User: The target is a DUF4625 domain-containing protein from Cytophagales.

Target sequence: MNTKTENPYLMKHTYYTFFFAMLICNACSVGVKKDLGTGLFHTVSGFSVDEVLLVGPDNQTKSDNVVNFNSTVAIVAQGLRGYELKEGKAFPGLMLQVTDGSGTAVINEADLFANTEGYSPEDASIIRGTVTVGAPMKAGETYHVKMRIWDKNKIETELTAEIDIKVKE

Starting minibinder: MSIRIIYSKLGPGGLANGVATLSAPTEEEARRKEAAARERFPDAGISVDLSYNPSTDRYEVSIQVNDVSEAEEERFMAEAVELLAA

A model of the two together, with the target as the first chain:
Amino acid sequence: MNTKTENPYLMKHTYYTFFFAMLICNACSVGVKKDLGTGLFHTVSGFSVDEVLLVGPDNQTKSDNVVNFNSTVAIVAQGLRGYELKEGKAFPGLMLQVTDGSGTAVINEADLFANTEGYSPEDASIIRGTVTVGAPMKAGETYHVKMRIWDKNKIETELTAEIDIKVKE
Amino acid sequence: MSIRIIYSKLGPGGLANGVATLSAPTEEEARRKEAAARERFPDAGISVDLSYNPSTDRYEVSIQVNDVSEAEEERFMAEAVELLAA
Repeated sequence: MNTKTENPYLMKHTYYTFFFAMLICNACSVGVKKDLGTGLFHTVSGFSVDEVLLVGPDNQTKSDNVVNFNSTVAIVAQGLRGYELKEGKAFPGLMLQVTDGSGTAVINEADLFANTEGYSPEDASIIRGTVTVGAPMKAGETYHVKMRIWDKNKIETELTAEIDIKVKE
Repeated sequence: MSIRIIYSKLGPGGLANGVATLSAPTEEEARRKEAAARERFPDAGISVDLSYNPSTDRYEVSIQVNDVSEAEEERFMAEAVELLAA
């Protein structure tokens, strides 16, 4: 019996098995949306979401991707549903990362909710990740912001939001 | 020396979470700031972490608070930034 011949078929079988299992577990829709004014782009799988917005320091929705130095910018997910609840609580994870044009991470927070004890699904339905734009970021530069929200009880269930921001004086 | 602030808020009446992170120029400075942070913020609900960032080749000190009011989060972040910037 030649085990080399069966390894490629085992890899294909394993792939189909994972793909099939993901389809069954994630009977929810997969969505992709891009805001043409800001370039804010999000992908959702397993979750459903009403809106993903770029928000300025006045909590108003931004129509562009220009952020003043010494200001803030936030990505807000609203109406996020699809958590697997444990004792009535949702257990989101929240990653926030900012990289410069060379790919160097100037902010890299793996999970802002690492030490939390779960939330009501109502509270977990609105999640805002806010970045303070200042040193070591530089005016005139462009930075890539990525936010990931996932369900800790169902790790393949996630929302990812990405945008380039231009820092101005 | 550079200090970064990230925070999040959940829900319509949700709790706030914030982290202030210093990218220190030397490991010695990072450890001094870690020790100062642990002395000033001894509460179990406040996390102080020292880590190495290979992307920047620098040590980082993070001071984090979770599940507090917005007012408490604002007050804490101002205090943490002051300590890290000192």

None of these binders has been made or tested, so all structures and binding effects are predictions.

What happens on swapping the binder's leucine 10 to phenylalanine?

Advisor: The swap is predicted to weaken binding greatly. Leu10, on the binder's first strand, nestles among the target's Phe113, Tyr119, Asp123 and Ile127. With phenylalanine, no reliable binding arrangement emerges, perhaps because the rigid ring does not fit this largely hydrophobic pocket. The starting design remains the baseline.

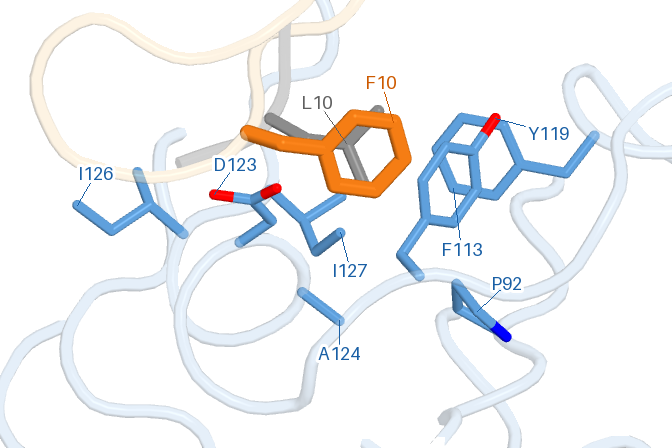
Leucine 10 to phenylalanine near target Phe113, Tyr119 and Ile127, with the old side chain gray, the new one orange and target residues blue. The close-ups each come from a single predicted structure, whose polar contacts are dashed; only those that persist from model to model count as bonds in the text.

User: What about asparagine 53 to serine?

Advisor: It is computed to be unfavorable, so the baseline stays. Asn53, on the binder's third strand, only grazes target Ala105, yet the serine design cannot be placed on the target with confidence. So faint a contact does not explain the loss.

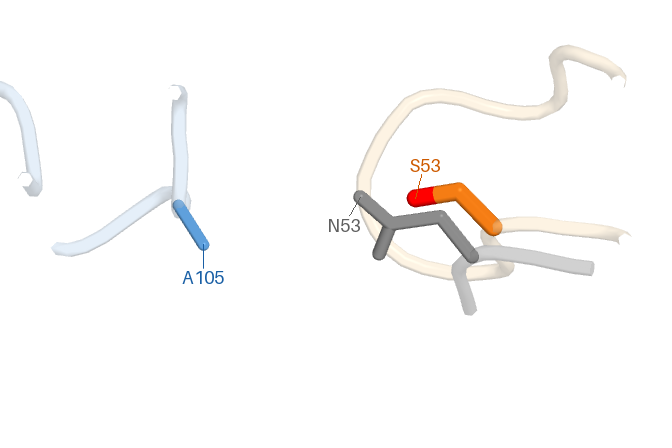
Asparagine 53 to serine beside target Ala105.

User: And arginine 4 to threonine together with serine 55 to glutamine?

Advisor: This pair is predicted to strengthen binding. On the first strand, Arg4 lies against target Val106 and Ile107 and hydrogen-bonds to the Val106 backbone, whereas Thr4 rests on target Ile107 and Pro136. Binder loop residue 55 goes from brushing target Thr104 to brushing Gly103 and Ala105, and binder Ile5 loses a hydrogen bond to target Thr132. Threonine's preference for strands may help, but neither swap can be credited alone. Both enter the baseline.

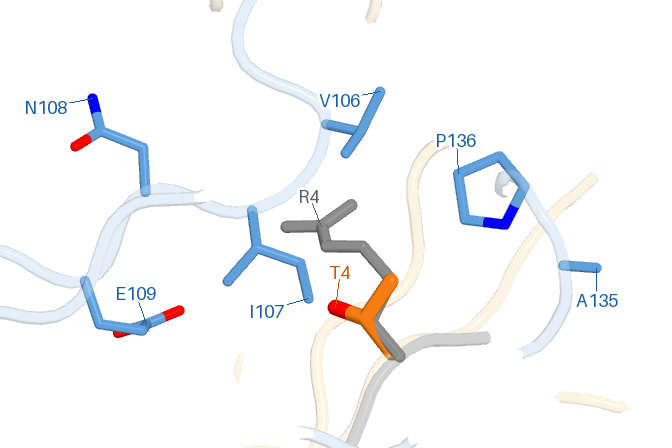
Arginine 4 to threonine near target Val106, Ile107 and Pro136.

User: How does serine 2 to proline fare with leucine 10 to lysine?

Advisor: Together they are predicted to diminish binding sharply. Binder Ser2 normally touches target Pro136 while Leu10 fills its pocket, but this design has no dependable bound structure. Lysine would put a charge among hydrophobic groups, and proline may distort the start of the strand. Either could be responsible, and neither is kept.

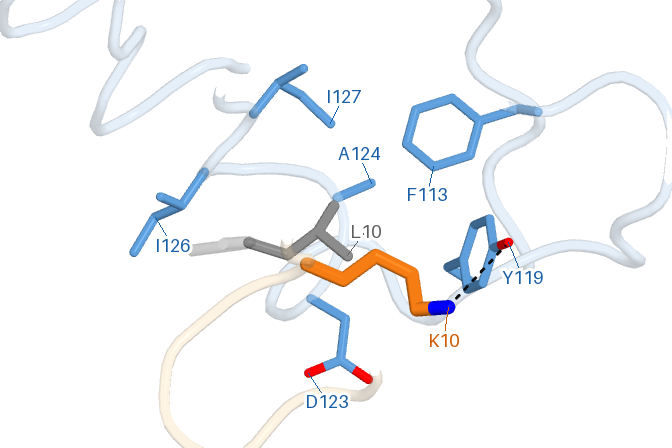
Leucine 10 to lysine among target Phe113, Tyr119, Asp123 and Ile127.

User: What does serine 8 to alanine do?

Advisor: It is computed to be about neutral. First-strand Ser8 touches target Phe113, and alanine reaches Leu112 as well. A hydrogen bond to that leucine's backbone passes from binder Asn66 to Asn17, while binder Leu10 loses touch with target Ile127. Gains and losses may cancel, and the baseline keeps serine.

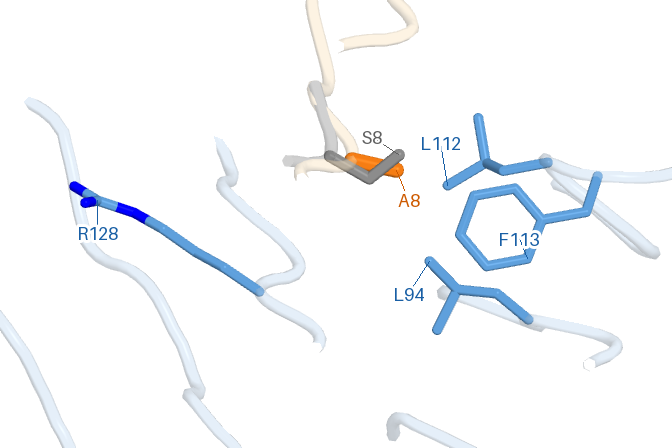
Serine 8 to alanine beside target Leu112 and Phe113.

User: What about leucine 10 to phenylalanine on the current baseline?

Advisor: Again it is computed to be highly unfavorable. This time the binder shifts: its ring meets target Leu94, Leu112 and Phe113, leaving Tyr119, Asp123, Ala124 and Ile127. Binder Tyr7 takes over from Ile5 in backbone pairing with target Thr132, suggesting that the strand slides out of register to accommodate the ring. Leucine stays.

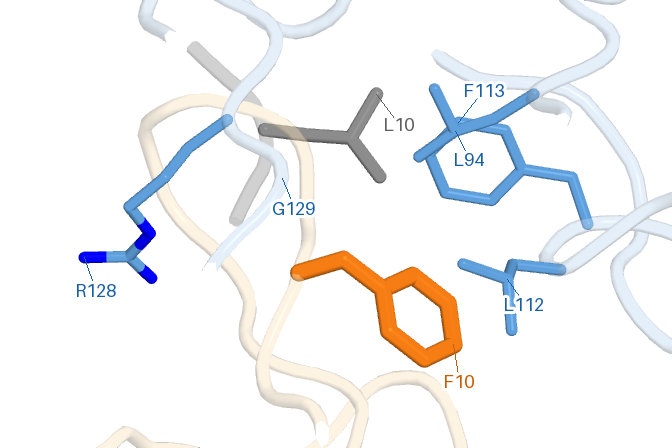
Leucine 10 to phenylalanine near target Leu94, Leu112 and Phe113, with the old binder laid onto the new pose.

User: And aspartate 67 to tyrosine?

Advisor: Binding is predicted to weaken severely. Asp67, on the binder's fourth strand, sits against target Thr116 and Tyr119 and hydrogen-bonds to the latter. The swap leaves no convincing complex, possibly because a bulky ring cannot stand in for a compact hydrogen-bond acceptor. The baseline is unchanged.

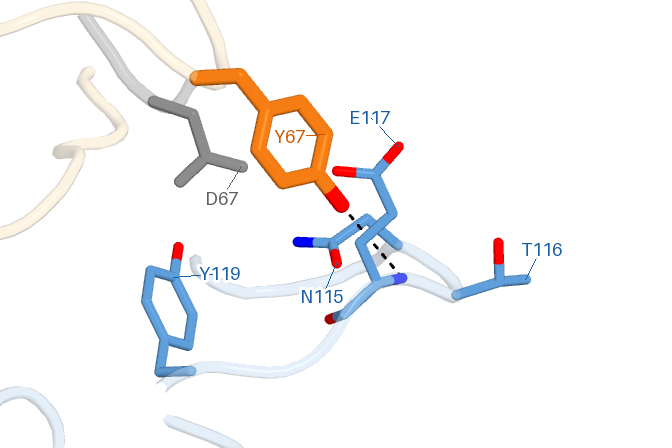
Aspartate 67 to tyrosine near target Thr116 and Tyr119.

User: What comes of glycine 11 to aspartate?

Advisor: That swap is predicted to diminish binding greatly and is dropped. In the loop after the first strand, Gly11 makes backbone hydrogen bonds with target Asp123 and Ile126. With aspartate, the binder's placement becomes uncertain. A side chain may crowd this close approach, and its negative charge could repel target Glu122 and Asp123.

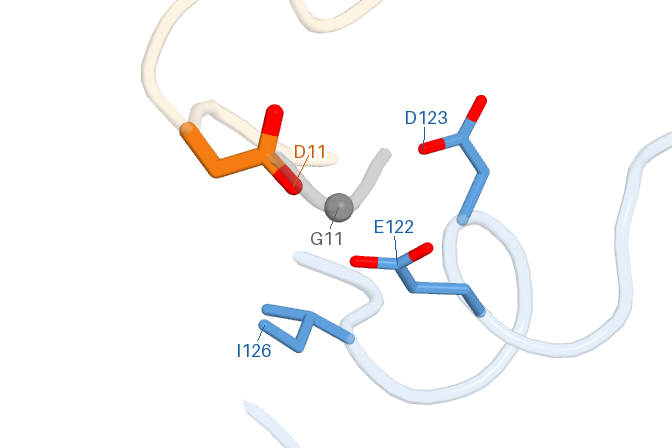
Glycine 11 to aspartate near target Glu122, Asp123 and Ile126, with the variant laid onto the earlier pose.

User: How about tyrosine 7 to proline plus leucine 10 to serine?

Advisor: The combination is computed to be strongly unfavorable, with no trustworthy bound structure. Binder Tyr7 pairs backbone to backbone with target Thr130, and proline lacks the amide hydrogen used in strand pairing. Small, polar serine would probably also underfill the pocket that Leu10 occupies. Their effects cannot be separated, and both are discarded.

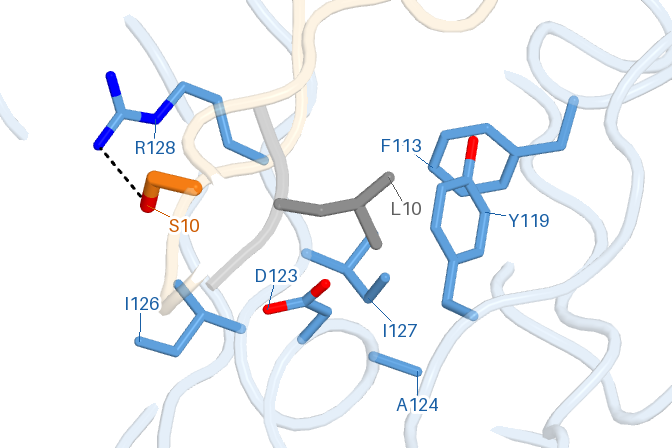
Leucine 10 to serine among target Phe113, Tyr119 and Ile127.

User: What about asparagine 17 to serine with asparagine 66 to histidine?

Advisor: These are predicted to weaken binding, so the baseline stands. On the second strand, Asn17 leans on target Phe113, while serine merely skims Leu112. On the fourth, Asn66 touches target Thr116 and hydrogen-bonds to the Leu112 backbone, while histidine meets Ala114 instead. Binder Gln64 also loses its bond to that backbone. Losing these polar anchors may be the cost, though neither swap is isolated.

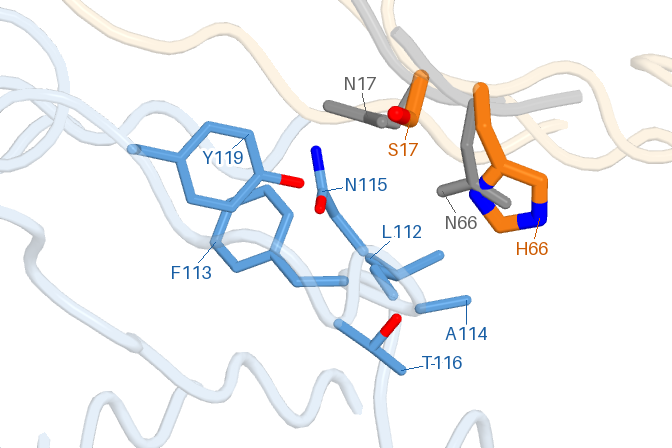
Asparagine 17 to serine and asparagine 66 to histidine around target Leu112, Phe113, Ala114 and Thr116.

User: And isoleucine 6 to alanine?

Advisor: This is predicted to boost binding greatly. First-strand Ile6 presses against target Leu96, Ile107, Glu109 and Leu112, all of which alanine touches only lightly. Meanwhile, binder Ile5 gains packing and a hydrogen bond with target Thr132, and binder Gln55 bonds to the backbone of target Gly103, though binder Thr4 leaves target Pro136. The smaller side chain may let the strand settle more comfortably against its partner. Ala6 joins the baseline.

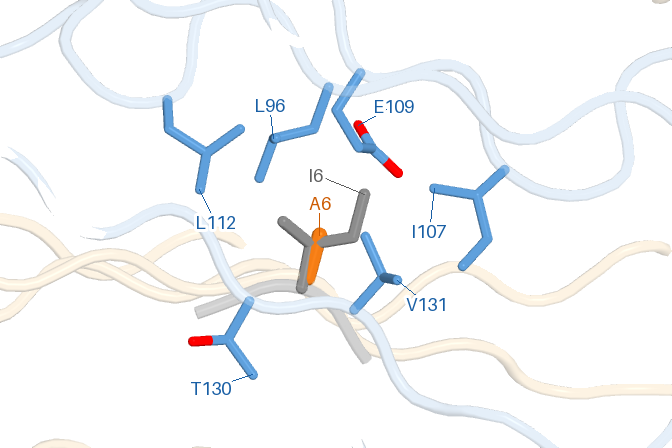
Isoleucine 6 to alanine facing target Leu96, Ile107, Glu109 and Leu112.

User: What does aspartate 67 to leucine do?

Advisor: It is computed to be very unfavorable. Leucine still lies against target Thr116 and Tyr119 but cannot hydrogen-bond to the tyrosine. Binder Gln55 and Asn66 also lose their bonds to the target backbone. Since leucine is close to aspartate in shape, polarity appears to matter here, and Asp67 stays.

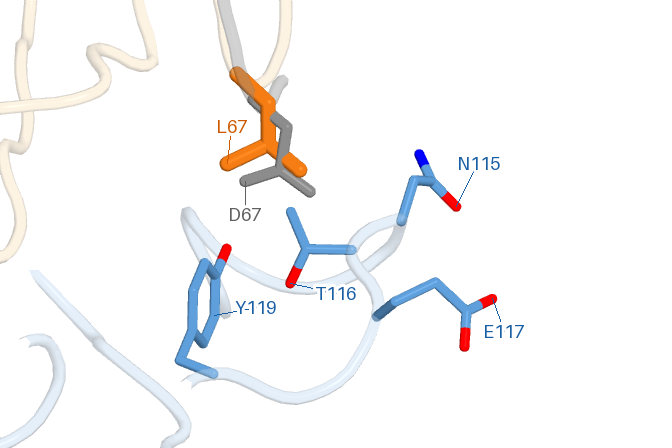
Aspartate 67 to leucine beside target Thr116 and Tyr119.

User: How does tyrosine 7 to glutamine fare?

Advisor: Binding is predicted to strengthen. Glutamine keeps the backbone pairing with target Thr130 while giving up tyrosine's packing against it. Binder Lys9 now rests on target Arg128, although binder Ile5 and Gln55 each lose a hydrogen bond. The contacts do not clearly explain the gain, but they suggest that the backbone matters more here than the ring. Gln7 is carried forward.

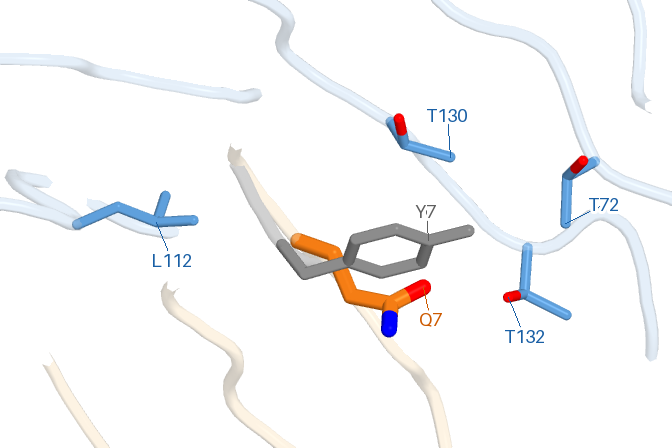
Tyrosine 7 to glutamine near target Thr130 and Thr132.

User: What about isoleucine 3 to valine with aspartate 67 to asparagine?

Advisor: Predicted binding is essentially unchanged, and so is the baseline. Either side chain at first-strand position 3 just grazes target Ala135. Asn67 no longer packs against target Thr116 but keeps the contact and hydrogen bond with Tyr119. Set beside the leucine and tyrosine designs, this suggests that a compact hydrogen-bonding group matters more than negative charge.

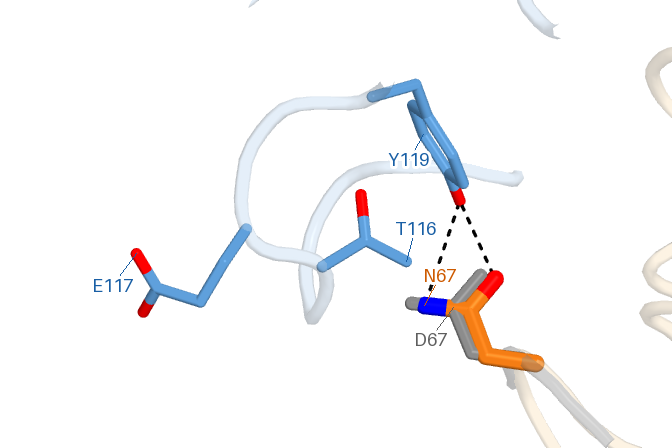
Aspartate 67 to asparagine near target Thr116, Glu117 and Tyr119.

User: And serine 2 to asparagine?

Advisor: The swap is computed to be neutral and is not adopted. Both small polar residues rest on target Pro136, which binder Thr4 now touches too. This end of the strand seems to accept either.

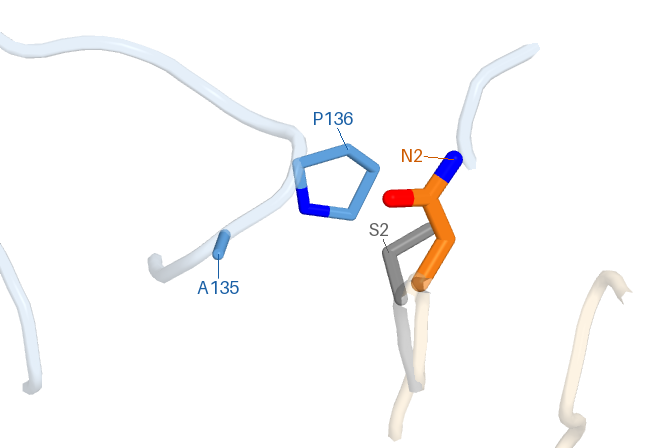
Serine 2 to asparagine beside target Ala135 and Pro136.

User: What happens with arginine 32 to glutamate?

Advisor: It is predicted to leave binding about the same. Position 32 lies on the binder's first helix, where neither residue makes lasting contact with the target, which probably explains why reversing the charge matters so little. The baseline keeps arginine.

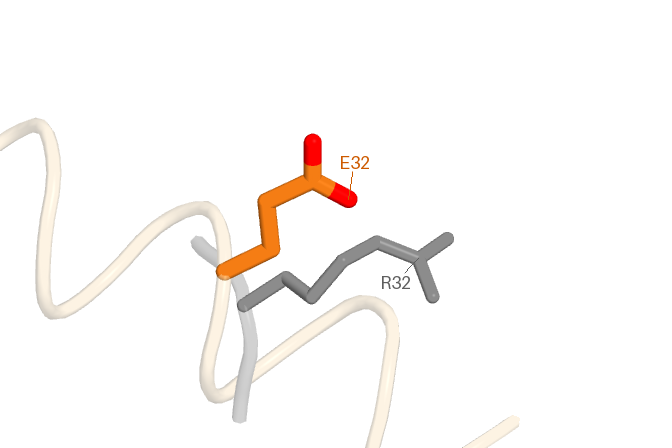
Arginine 32 to glutamate, with no target residue near enough to draw.

User: How about alanine 6 to tyrosine plus asparagine 66 to isoleucine?

Advisor: The pair is predicted to diminish binding drastically, and no well-defined complex emerges. Tyrosine probably overfills the space where binder Ala6 lightly meets target Leu96, Ile107 and Leu112. Isoleucine's side chain also cannot replace the hydrogen bond from binder Asn66 to the target's Leu112 backbone. Either or both may be at fault, and neither is kept.

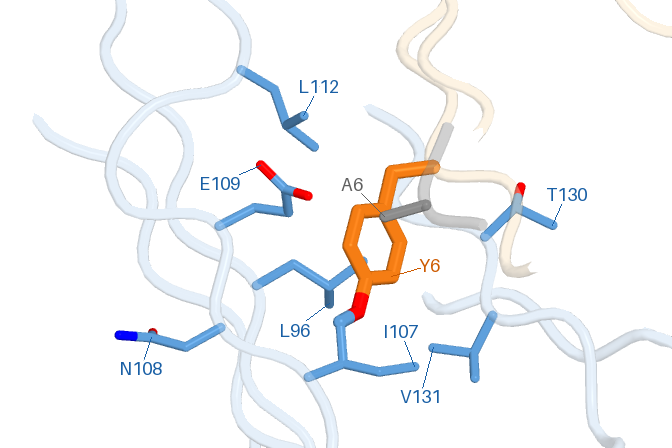
Alanine 6 to tyrosine facing target Leu96, Ile107, Glu109 and Leu112.

User: And serine 8 to alanine on this baseline?

Advisor: Once more it is computed to make little difference. Alanine adds target Leu112 to the existing Phe113 contact, binder Asn17 replaces Asn66 in bonding to the target backbone, and binder Leu10 loses target Ile127. The trade again appears even, so Ser8 stays.

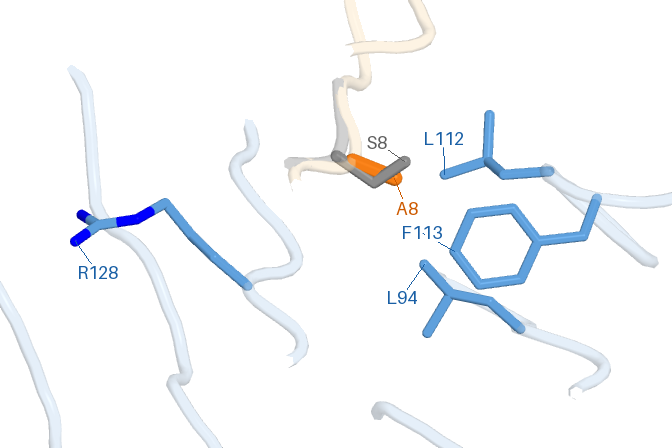
Serine 8 to alanine near target Leu94, Leu112 and Phe113.

User: Which design comes out best overall?

Advisor: It is the one combining arginine 4 to threonine, isoleucine 6 to alanine, tyrosine 7 to glutamine and serine 55 to glutamine. Together these swaps are predicted to strengthen binding greatly over the start, with a confidently modelled interface.

Final sequence: MSITIAQSKLGPGGLANGVATLSAPTEEEARRKEAAARERFPDAGISVDLSYNPQTDRYEVSIQVNDVSEAEEERFMAEAVELLAA

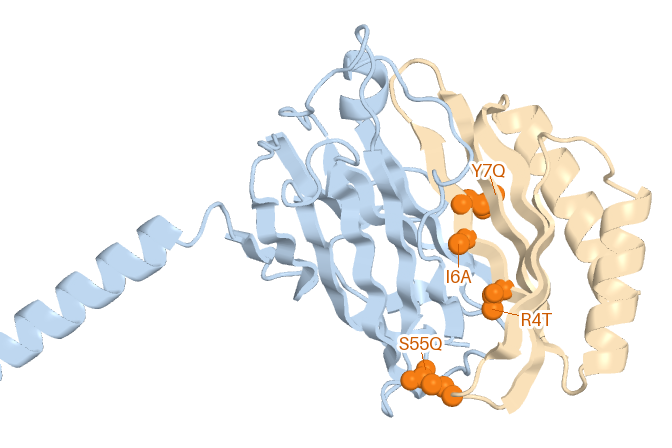
The whole final complex, with the target pale blue, the binder pale orange and side chains that differ from the start as orange spheres.

User: What does this target want from a binder?

Advisor: The predictions favor a strand that pairs along the target's own, with backbone hydrogen bonds from binder Ile5, Gln7 and Lys9 to target Thr132, Thr130 and Arg128, continuing from binder Gly11 to target Asp123 and Ile126.

Along that strand, fit appears to count for more than bulk. Position 6 does best with small alanine, and position 10 with leucine, tucked against target Phe113, Tyr119 and Ile127. Glutamine is preferred to tyrosine at 7, while 8 accepts serine or alanine. Thr4 and Gln55 are supported only as a pair.

On the binder's fourth strand, the predictions favor polar side chains: Gln64 and Asn66 bonding to the target's Leu112 backbone, and aspartate or asparagine at 67 bonding to target Tyr119.

They argue against phenylalanine at 10, aspartate at 11, leucine or tyrosine at 67 and, for unclear reasons, serine at 53. Prolines in the pairing strand, tyrosine at 6, lysine or serine at 10, and replacements for Asn66 also look risky, though that evidence comes only from combined swaps.